Biochemist: A lone glycine sits among the charged side chains of a helix at this site on ribosome-binding factor A from Candidatus Moranbacteria. The binder is a nanobody, numbered sequentially rather than by an antibody scheme.

The target is: MRITKVNELLRKLLGEIMEREMSLKPGVFITIAKVDTSRDLRYTRMFISVFPEQEAHYVSETLKKELAKIQKHLYSKLHMKPMPKISFEIDKTAEEADKVEKILKELF

The starting design is: QVQLVESGGGLVQPGRSLRLSCAASGYDFRYNSMAWYRQAPGKQRELVASIAFNGGTNYADSVKGRFTISRDNGKNTVYLQMNSLKPEDTAVYYCNVRYLGYWGQGTQVTVSS

Structural biologist: That glycine is the target's Gly15. The binder's CDR3 lies across its helix and the strand residues Phe29 to Ile32, while the framework meets target Phe51. Every structure and binding effect here is a computed prediction, not an experimental finding.

Biochemist: Would you expect Y99F, in CDR3, to destabilise the complex?

Structural biologist: Yes, the complex is likely destabilised. Binder Tyr99 rests against target Gly15, Met18, Glu19, Met22 and Ile30, and its backbone hydrogen-bonds with Ile32. Phenylalanine gives no reliable pose, so this mostly greasy patch may prefer a larger ring system with a polar group. We keep tyrosine.

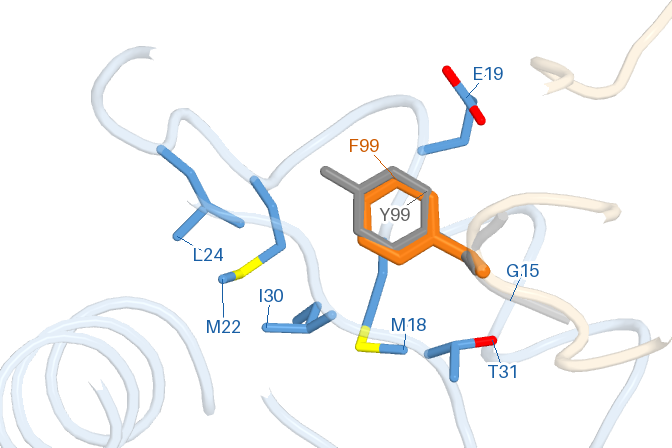
Y99F near target Gly15, Met18, Met22 and Ile30, with the old side chain gray, the new orange and the target blue. Here and below, any dashes link polar atoms that lie close in one sampled model; the text goes by what most predictions agree on, which may be fewer bonds.

Biochemist: Do G56I in CDR2 and R98Q and Y99W in CDR3 together weaken binding?

Structural biologist: No, they are predicted to strengthen it, and this becomes the current lead. Trp99 keeps tyrosine's contacts, perhaps filling the space over target Gly15 better. Gln98 retains its backbone bond to target Thr31 but drops arginine's contacts with Val28 and Phe29. Position 56 has no steady partner either way. Binder Tyr31 gains a backbone bond to target Arg20, while Ser50, Asn96 and Leu100 each give up a contact. No single swap can take the credit.

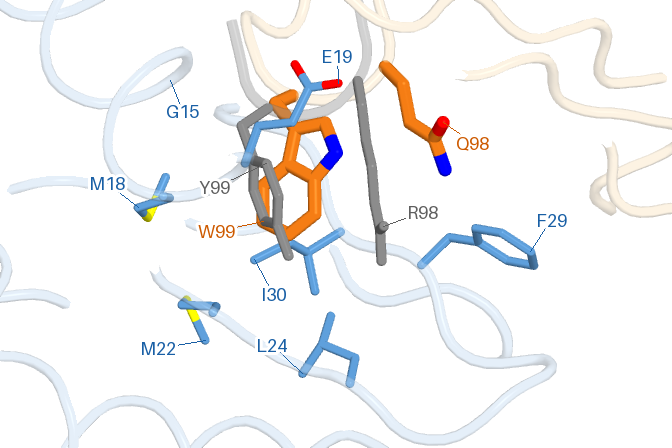
Y99W and R98Q near target Gly15, Met18, Met22 and Phe29.

Biochemist: What does Y27F, in CDR1, do to complex formation?

Structural biologist: It is predicted to be strongly disfavoured. Binder Tyr27 only grazes target Lys12, yet removing its hydroxyl leaves no dependable pose. The contacts don't explain that.

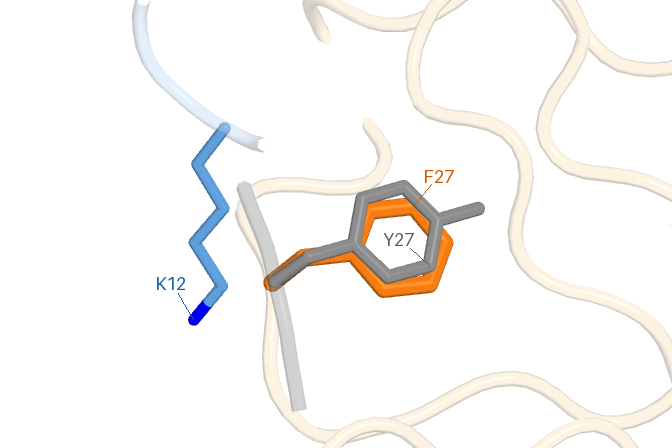
Y27F beside target Lys12.

Biochemist: Against the current lead, does combining N32S, F53Y and W99F gain or lose affinity?

Structural biologist: It loses much predicted affinity, and the pose shifts. In CDR1, Ser32 lacks asparagine's hydrogen bond to target Glu16; in CDR2, Tyr53 loses phenylalanine's packing on Glu19. Phe99 leaves target Gly15 for Leu24, and its backbone pairs with Ile30 instead of Ile32. New packing around target Phe29 apparently cannot compensate, though the blame can't be divided.

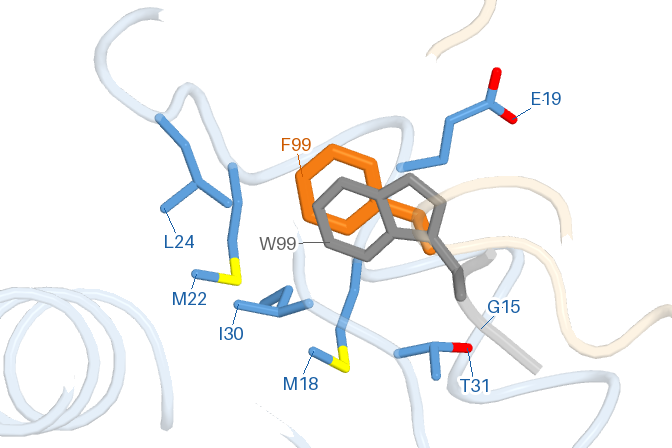
W99F near target Gly15, Met18, Leu24 and Ile30.

Biochemist: Tell me whether L100T, in CDR3, gains or loses affinity.

Structural biologist: It loses heavily in the prediction. Binder Leu100 lies against target Lys12 and Gly15, with a backbone bond to Arg11. Threonine yields no credible pose, perhaps being too short and polar to cover that helix surface.

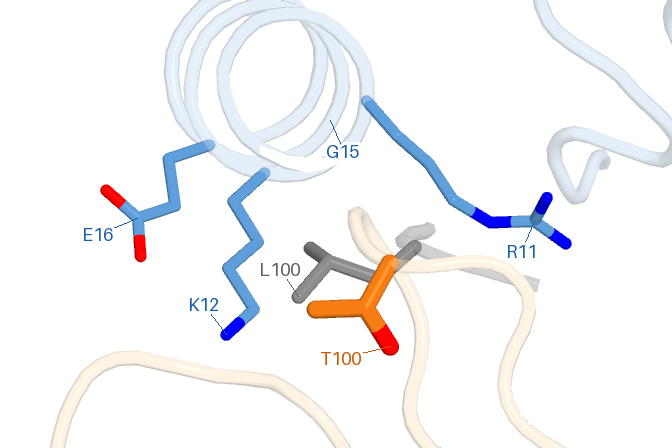
L100T, laid onto the earlier pose, near target Arg11, Lys12, Gly15 and Glu16.

Biochemist: Would Y31D, W99N and G101W together destabilise the complex?

Structural biologist: Yes, it is likely destabilised severely, with no settled pose. Binder Tyr31 normally bonds through its backbone to target Arg20, and Gly101 to Arg11 and Thr31. Asparagine at 99 removes a large hydrophobic surface, and tryptophan may crowd position 101, but this step can't separate the effects.

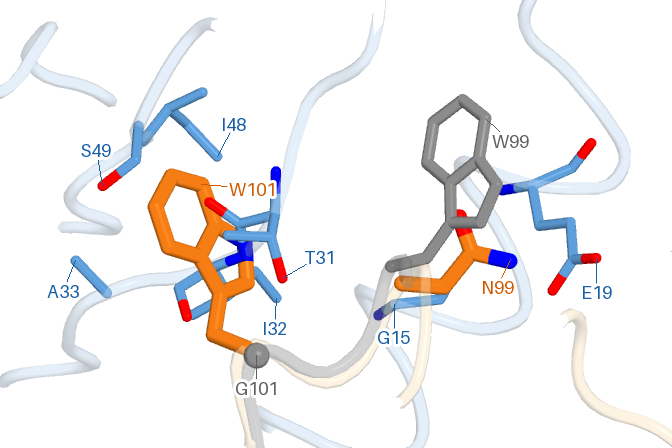
W99N and G101W, laid onto the earlier pose, near target Gly15, Glu19, Thr31 and Ile32.

Biochemist: Does N58Y, in CDR2, weaken binding?

Structural biologist: No, predicted binding strengthens. Binder Asn58 hardly reaches target Phe29, whereas tyrosine packs against both Phe29 and Gly27. A broad ring plausibly suits an aromatic neighbour and the open backbone of a glycine. Tyr58 joins the current lead.

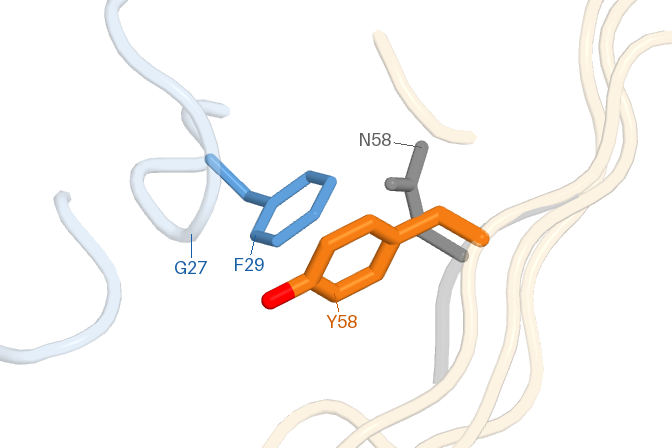
N58Y beside target Gly27 and Phe29.

Biochemist: Predict the effect of Y102R, in CDR3, on complex formation.

Structural biologist: It is predicted to be strongly disfavoured. Binder Tyr102 hydrogen-bonds to target Glu8 and leans on Arg11 and Lys12. Arginine gives no reliable pose. It could in principle pair with the glutamate, but it removes the ring and brings positive charge beside two basic residues.

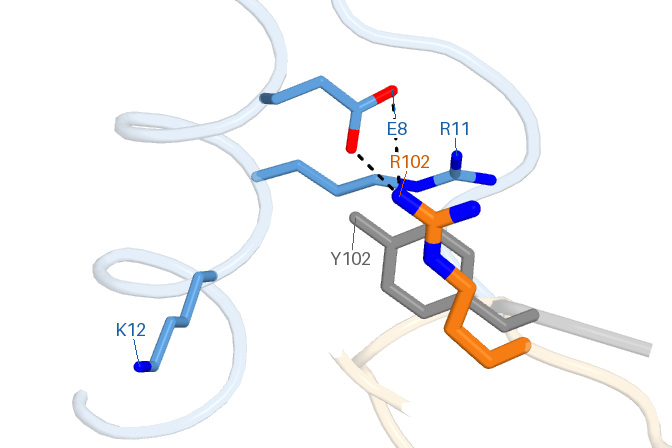
Y102R beside target Glu8, Arg11 and Lys12.

Biochemist: Does Y58D gain or lose affinity relative to the current lead?

Structural biologist: It loses a great deal of modelled affinity, and no convincing pose remains. A short, charged aspartate is presumably a poor replacement for the ring covering target Gly27 and Phe29.

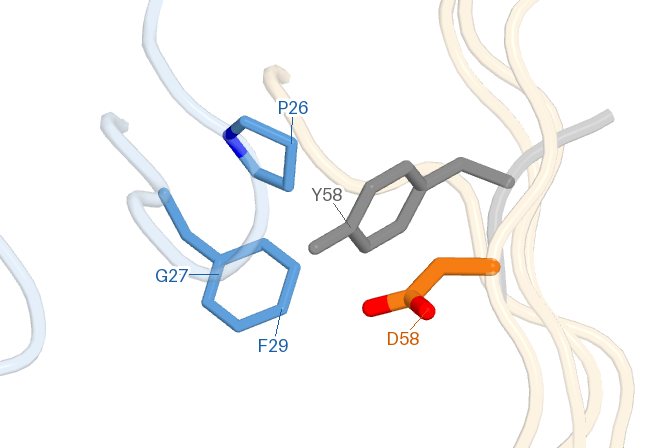
Y58D near target Pro26, Gly27 and Phe29.

Biochemist: And does Y102I gain or lose affinity?

Structural biologist: It is predicted to lose sharply, without a dependable pose. Isoleucine has neither a hydroxyl for target Glu8 nor a flat face for Arg11 and Lys12, so arginine's charge is probably not the whole story at this position.

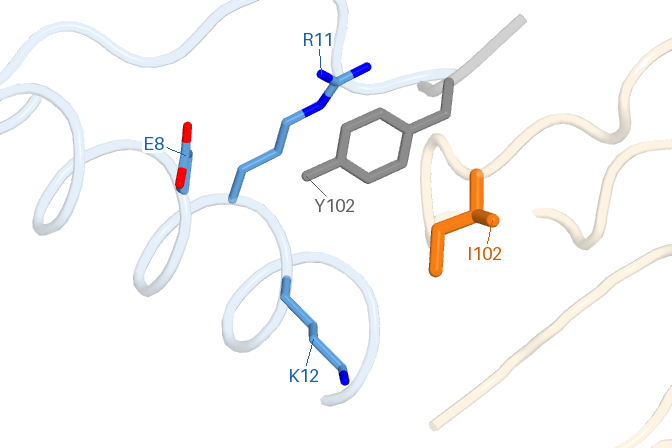
Y102I beside target Glu8, Arg11 and Lys12.

Biochemist: Would you expect V97N, in CDR3, to destabilise the complex?

Structural biologist: Yes, likely by a lot. Binder Val97 just brushes target Thr31, and asparagine makes no steady contact. Elsewhere, binder Tyr31 loses its bond to target Arg20, and binder Gln44 its packing on Glu53. Those distant changes suggest valine supports the binder's own shape.

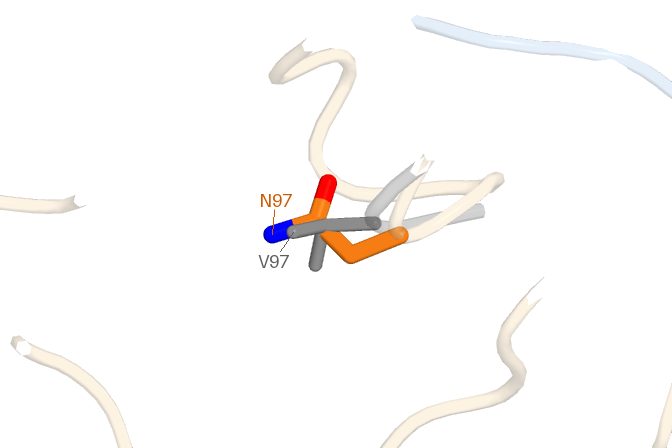
V97N, with no target residue close enough to draw.

Biochemist: Does Q98M weaken binding?

Structural biologist: Yes, it is predicted to. In the current lead, binder Gln98 packs against target Phe29 and makes a backbone bond to Thr31. Methionine keeps the packing but loses the bond, perhaps by nudging the backbone.

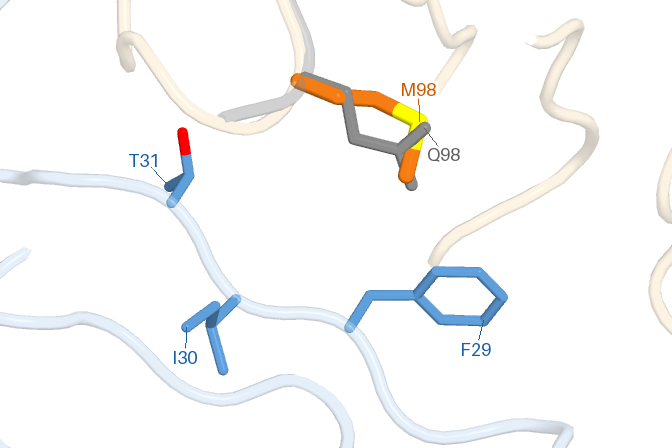
Q98M near target Phe29, Ile30 and Thr31.

Biochemist: How do Y27A, Y58L and L100G together affect complex formation?

Structural biologist: It is predicted to be heavily disfavoured, with no trustworthy pose. All three shrink side chains: binder Tyr27 near target Lys12, Tyr58 over Gly27 and Phe29, and Leu100 over Lys12 and Gly15. Lost packing is plausible, but no one swap is singled out.

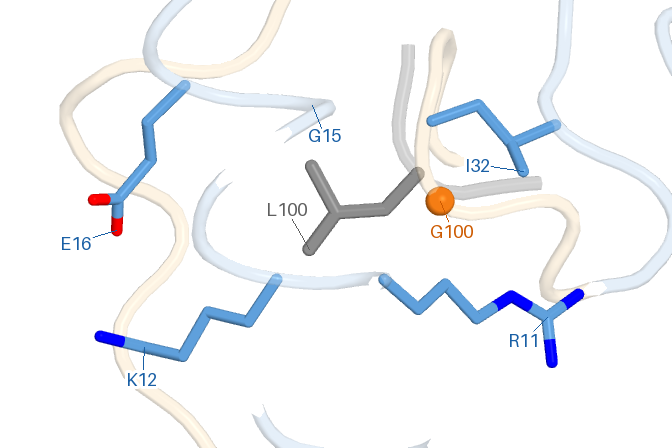
L100G near target Arg11, Lys12, Gly15 and Glu16.

Biochemist: Compared with the current lead, does S33N, in CDR1, gain or lose affinity?

Structural biologist: It loses substantially in the model. Binder Ser33 hydrogen-bonds to target Glu19. Asparagine can donate such bonds too, yet gives no reliable pose, suggesting that the spacing suits a small hydroxyl.

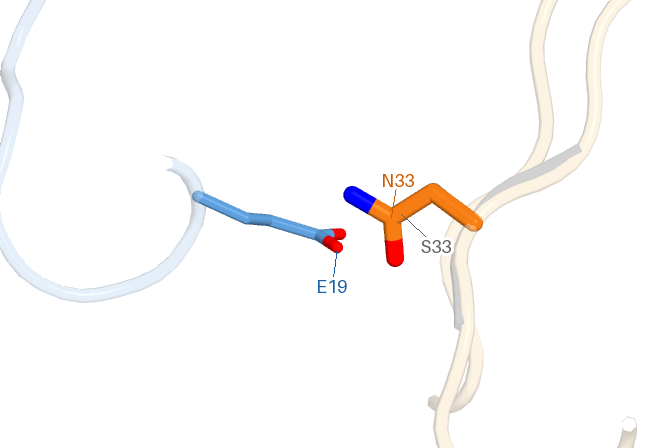
S33N, laid onto the earlier pose, beside target Glu19.

Biochemist: Tell me whether Y102L gains or loses affinity.

Structural biologist: Predicted affinity falls steeply, again with no settled pose. Like isoleucine, leucine offers hydrocarbon for target Arg11 and Lys12 but no bond to Glu8. The site seems to want tyrosine's ring and hydroxyl, though these swaps don't distinguish the two.

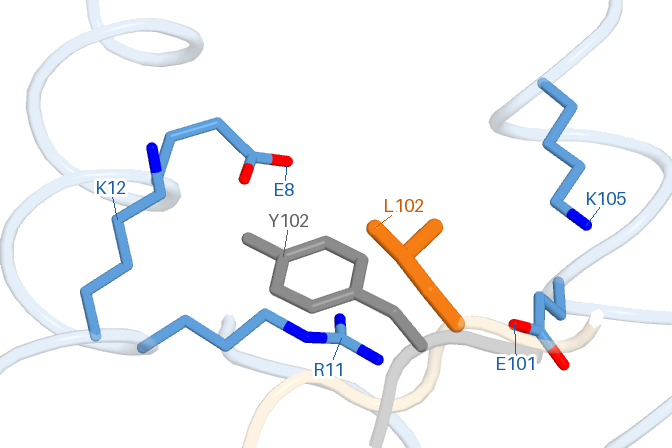
Y102L, laid onto the earlier pose, near target Glu8, Arg11 and Lys12.

Biochemist: Would Y31W, in CDR1, destabilise the complex?

Structural biologist: No, stability likely stays about the same. Both residues bond to target Arg20 through their backbone, which may explain why either ring serves. The current lead keeps tyrosine.

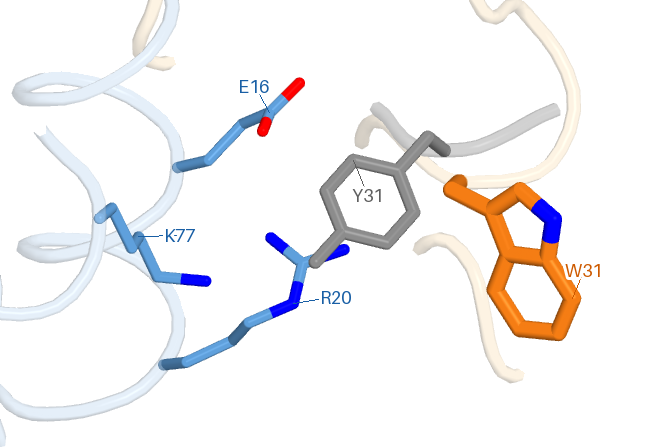
Y31W near target Glu16, Arg20 and Lys77.

Biochemist: Does G101Y weaken binding?

Structural biologist: Yes, greatly, by prediction, and no credible pose is found. Binder Gly101 makes backbone bonds to both target Arg11 and Thr31. That close approach probably leaves no room for a ring, which also fits the earlier variant containing Trp101.

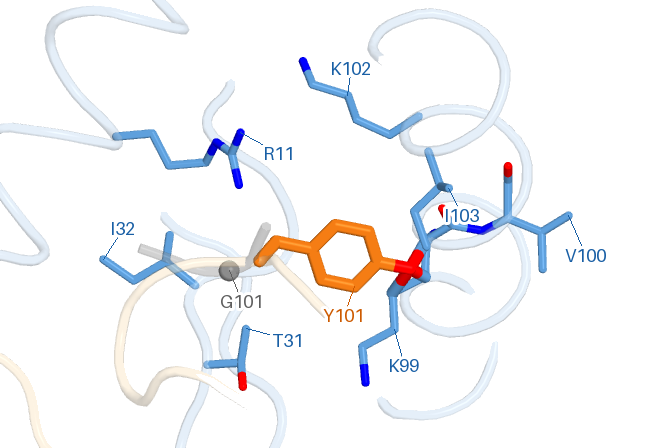
G101Y near target Arg11, Thr31 and Ile32.

Biochemist: Predict complex formation with Y31F, N96Y and L100S together.

Structural biologist: It is predicted to be strongly disfavoured, without a reliable pose. Binder position 31, by target Arg20, loses a hydroxyl; Asn96, barely reaching target Thr31, becomes bulky; and Leu100 turns small and polar over Lys12 and Gly15. The serine echoes L100T, but the other swaps may contribute.

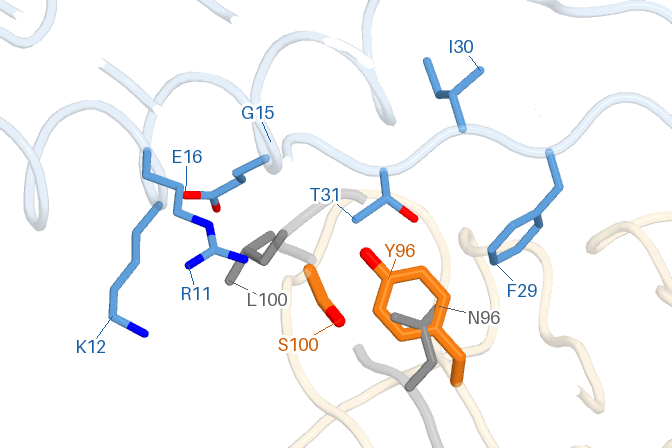
L100S and N96Y near target Lys12, Gly15, Phe29 and Thr31.

Biochemist: Does R30S, in CDR1, gain or lose affinity against the current lead?

Structural biologist: It gains predicted affinity and is carried forward. Neither arginine nor serine touches the target steadily, so direct contacts don't explain it. Removing a positive charge or changing the loop's shape might help.

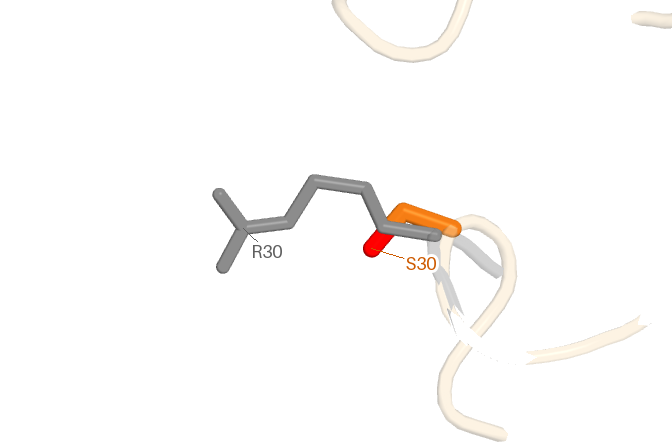
R30S, with no target residue close enough to draw.

Biochemist: Which design comes out best overall?

Structural biologist: The one carrying R30S, G56I, N58Y, R98Q and Y99W. It has a confidently modelled interface and is predicted to bind far better than the start.

Its sequence is: QVQLVESGGGLVQPGRSLRLSCAASGYDFSYNSMAWYRQAPGKQRELVASIAFNGITYYADSVKGRFTISRDNGKNTVYLQMNSLKPEDTAVYYCNVQWLGYWGQGTQVTVSS

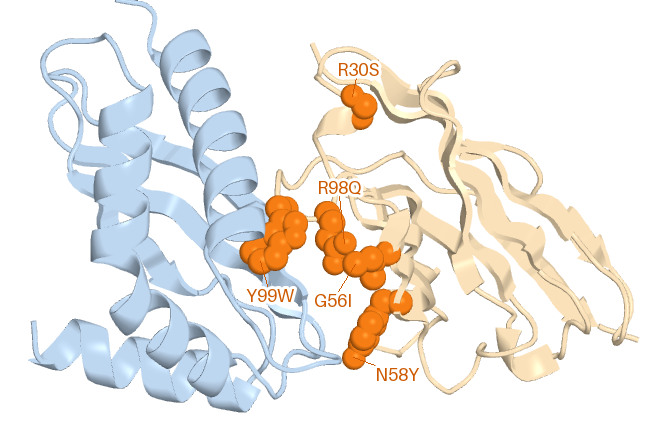
The whole final complex, target pale blue and binder pale orange, with side chains that differ from the start as orange spheres.

Biochemist: So what does this target want from a binder?

Structural biologist: The predictions favour a CDR3 that combines backbone bonds with close packing. That means glutamine over methionine at 98 by target Thr31, a large aromatic at 99 over Gly15, Met18, Met22 and Ile30, leucine at 100 against the helix, glycine at 101, and tyrosine at 102 for Glu8, Arg11 and Lys12.

Around that core, they favour binder Tyr58 on target Gly27 and Phe29, and a small hydroxyl at 33 for Glu19. The best model also pairs binder Asn32 with target Glu16, rests Phe53 on Glu19 and Arg20, and sets framework Tyr37, Arg45 and Trp103 against target Phe51. Position 31 accepts tyrosine or tryptophan.

They argue against phenylalanine at 99, small polar residues at 100, bulk at 101, arginine or aliphatic residues at 102, and aspartate at 58. They also favour serine over arginine at 30, and keeping binder Tyr27 and Val97, however little these touch the target.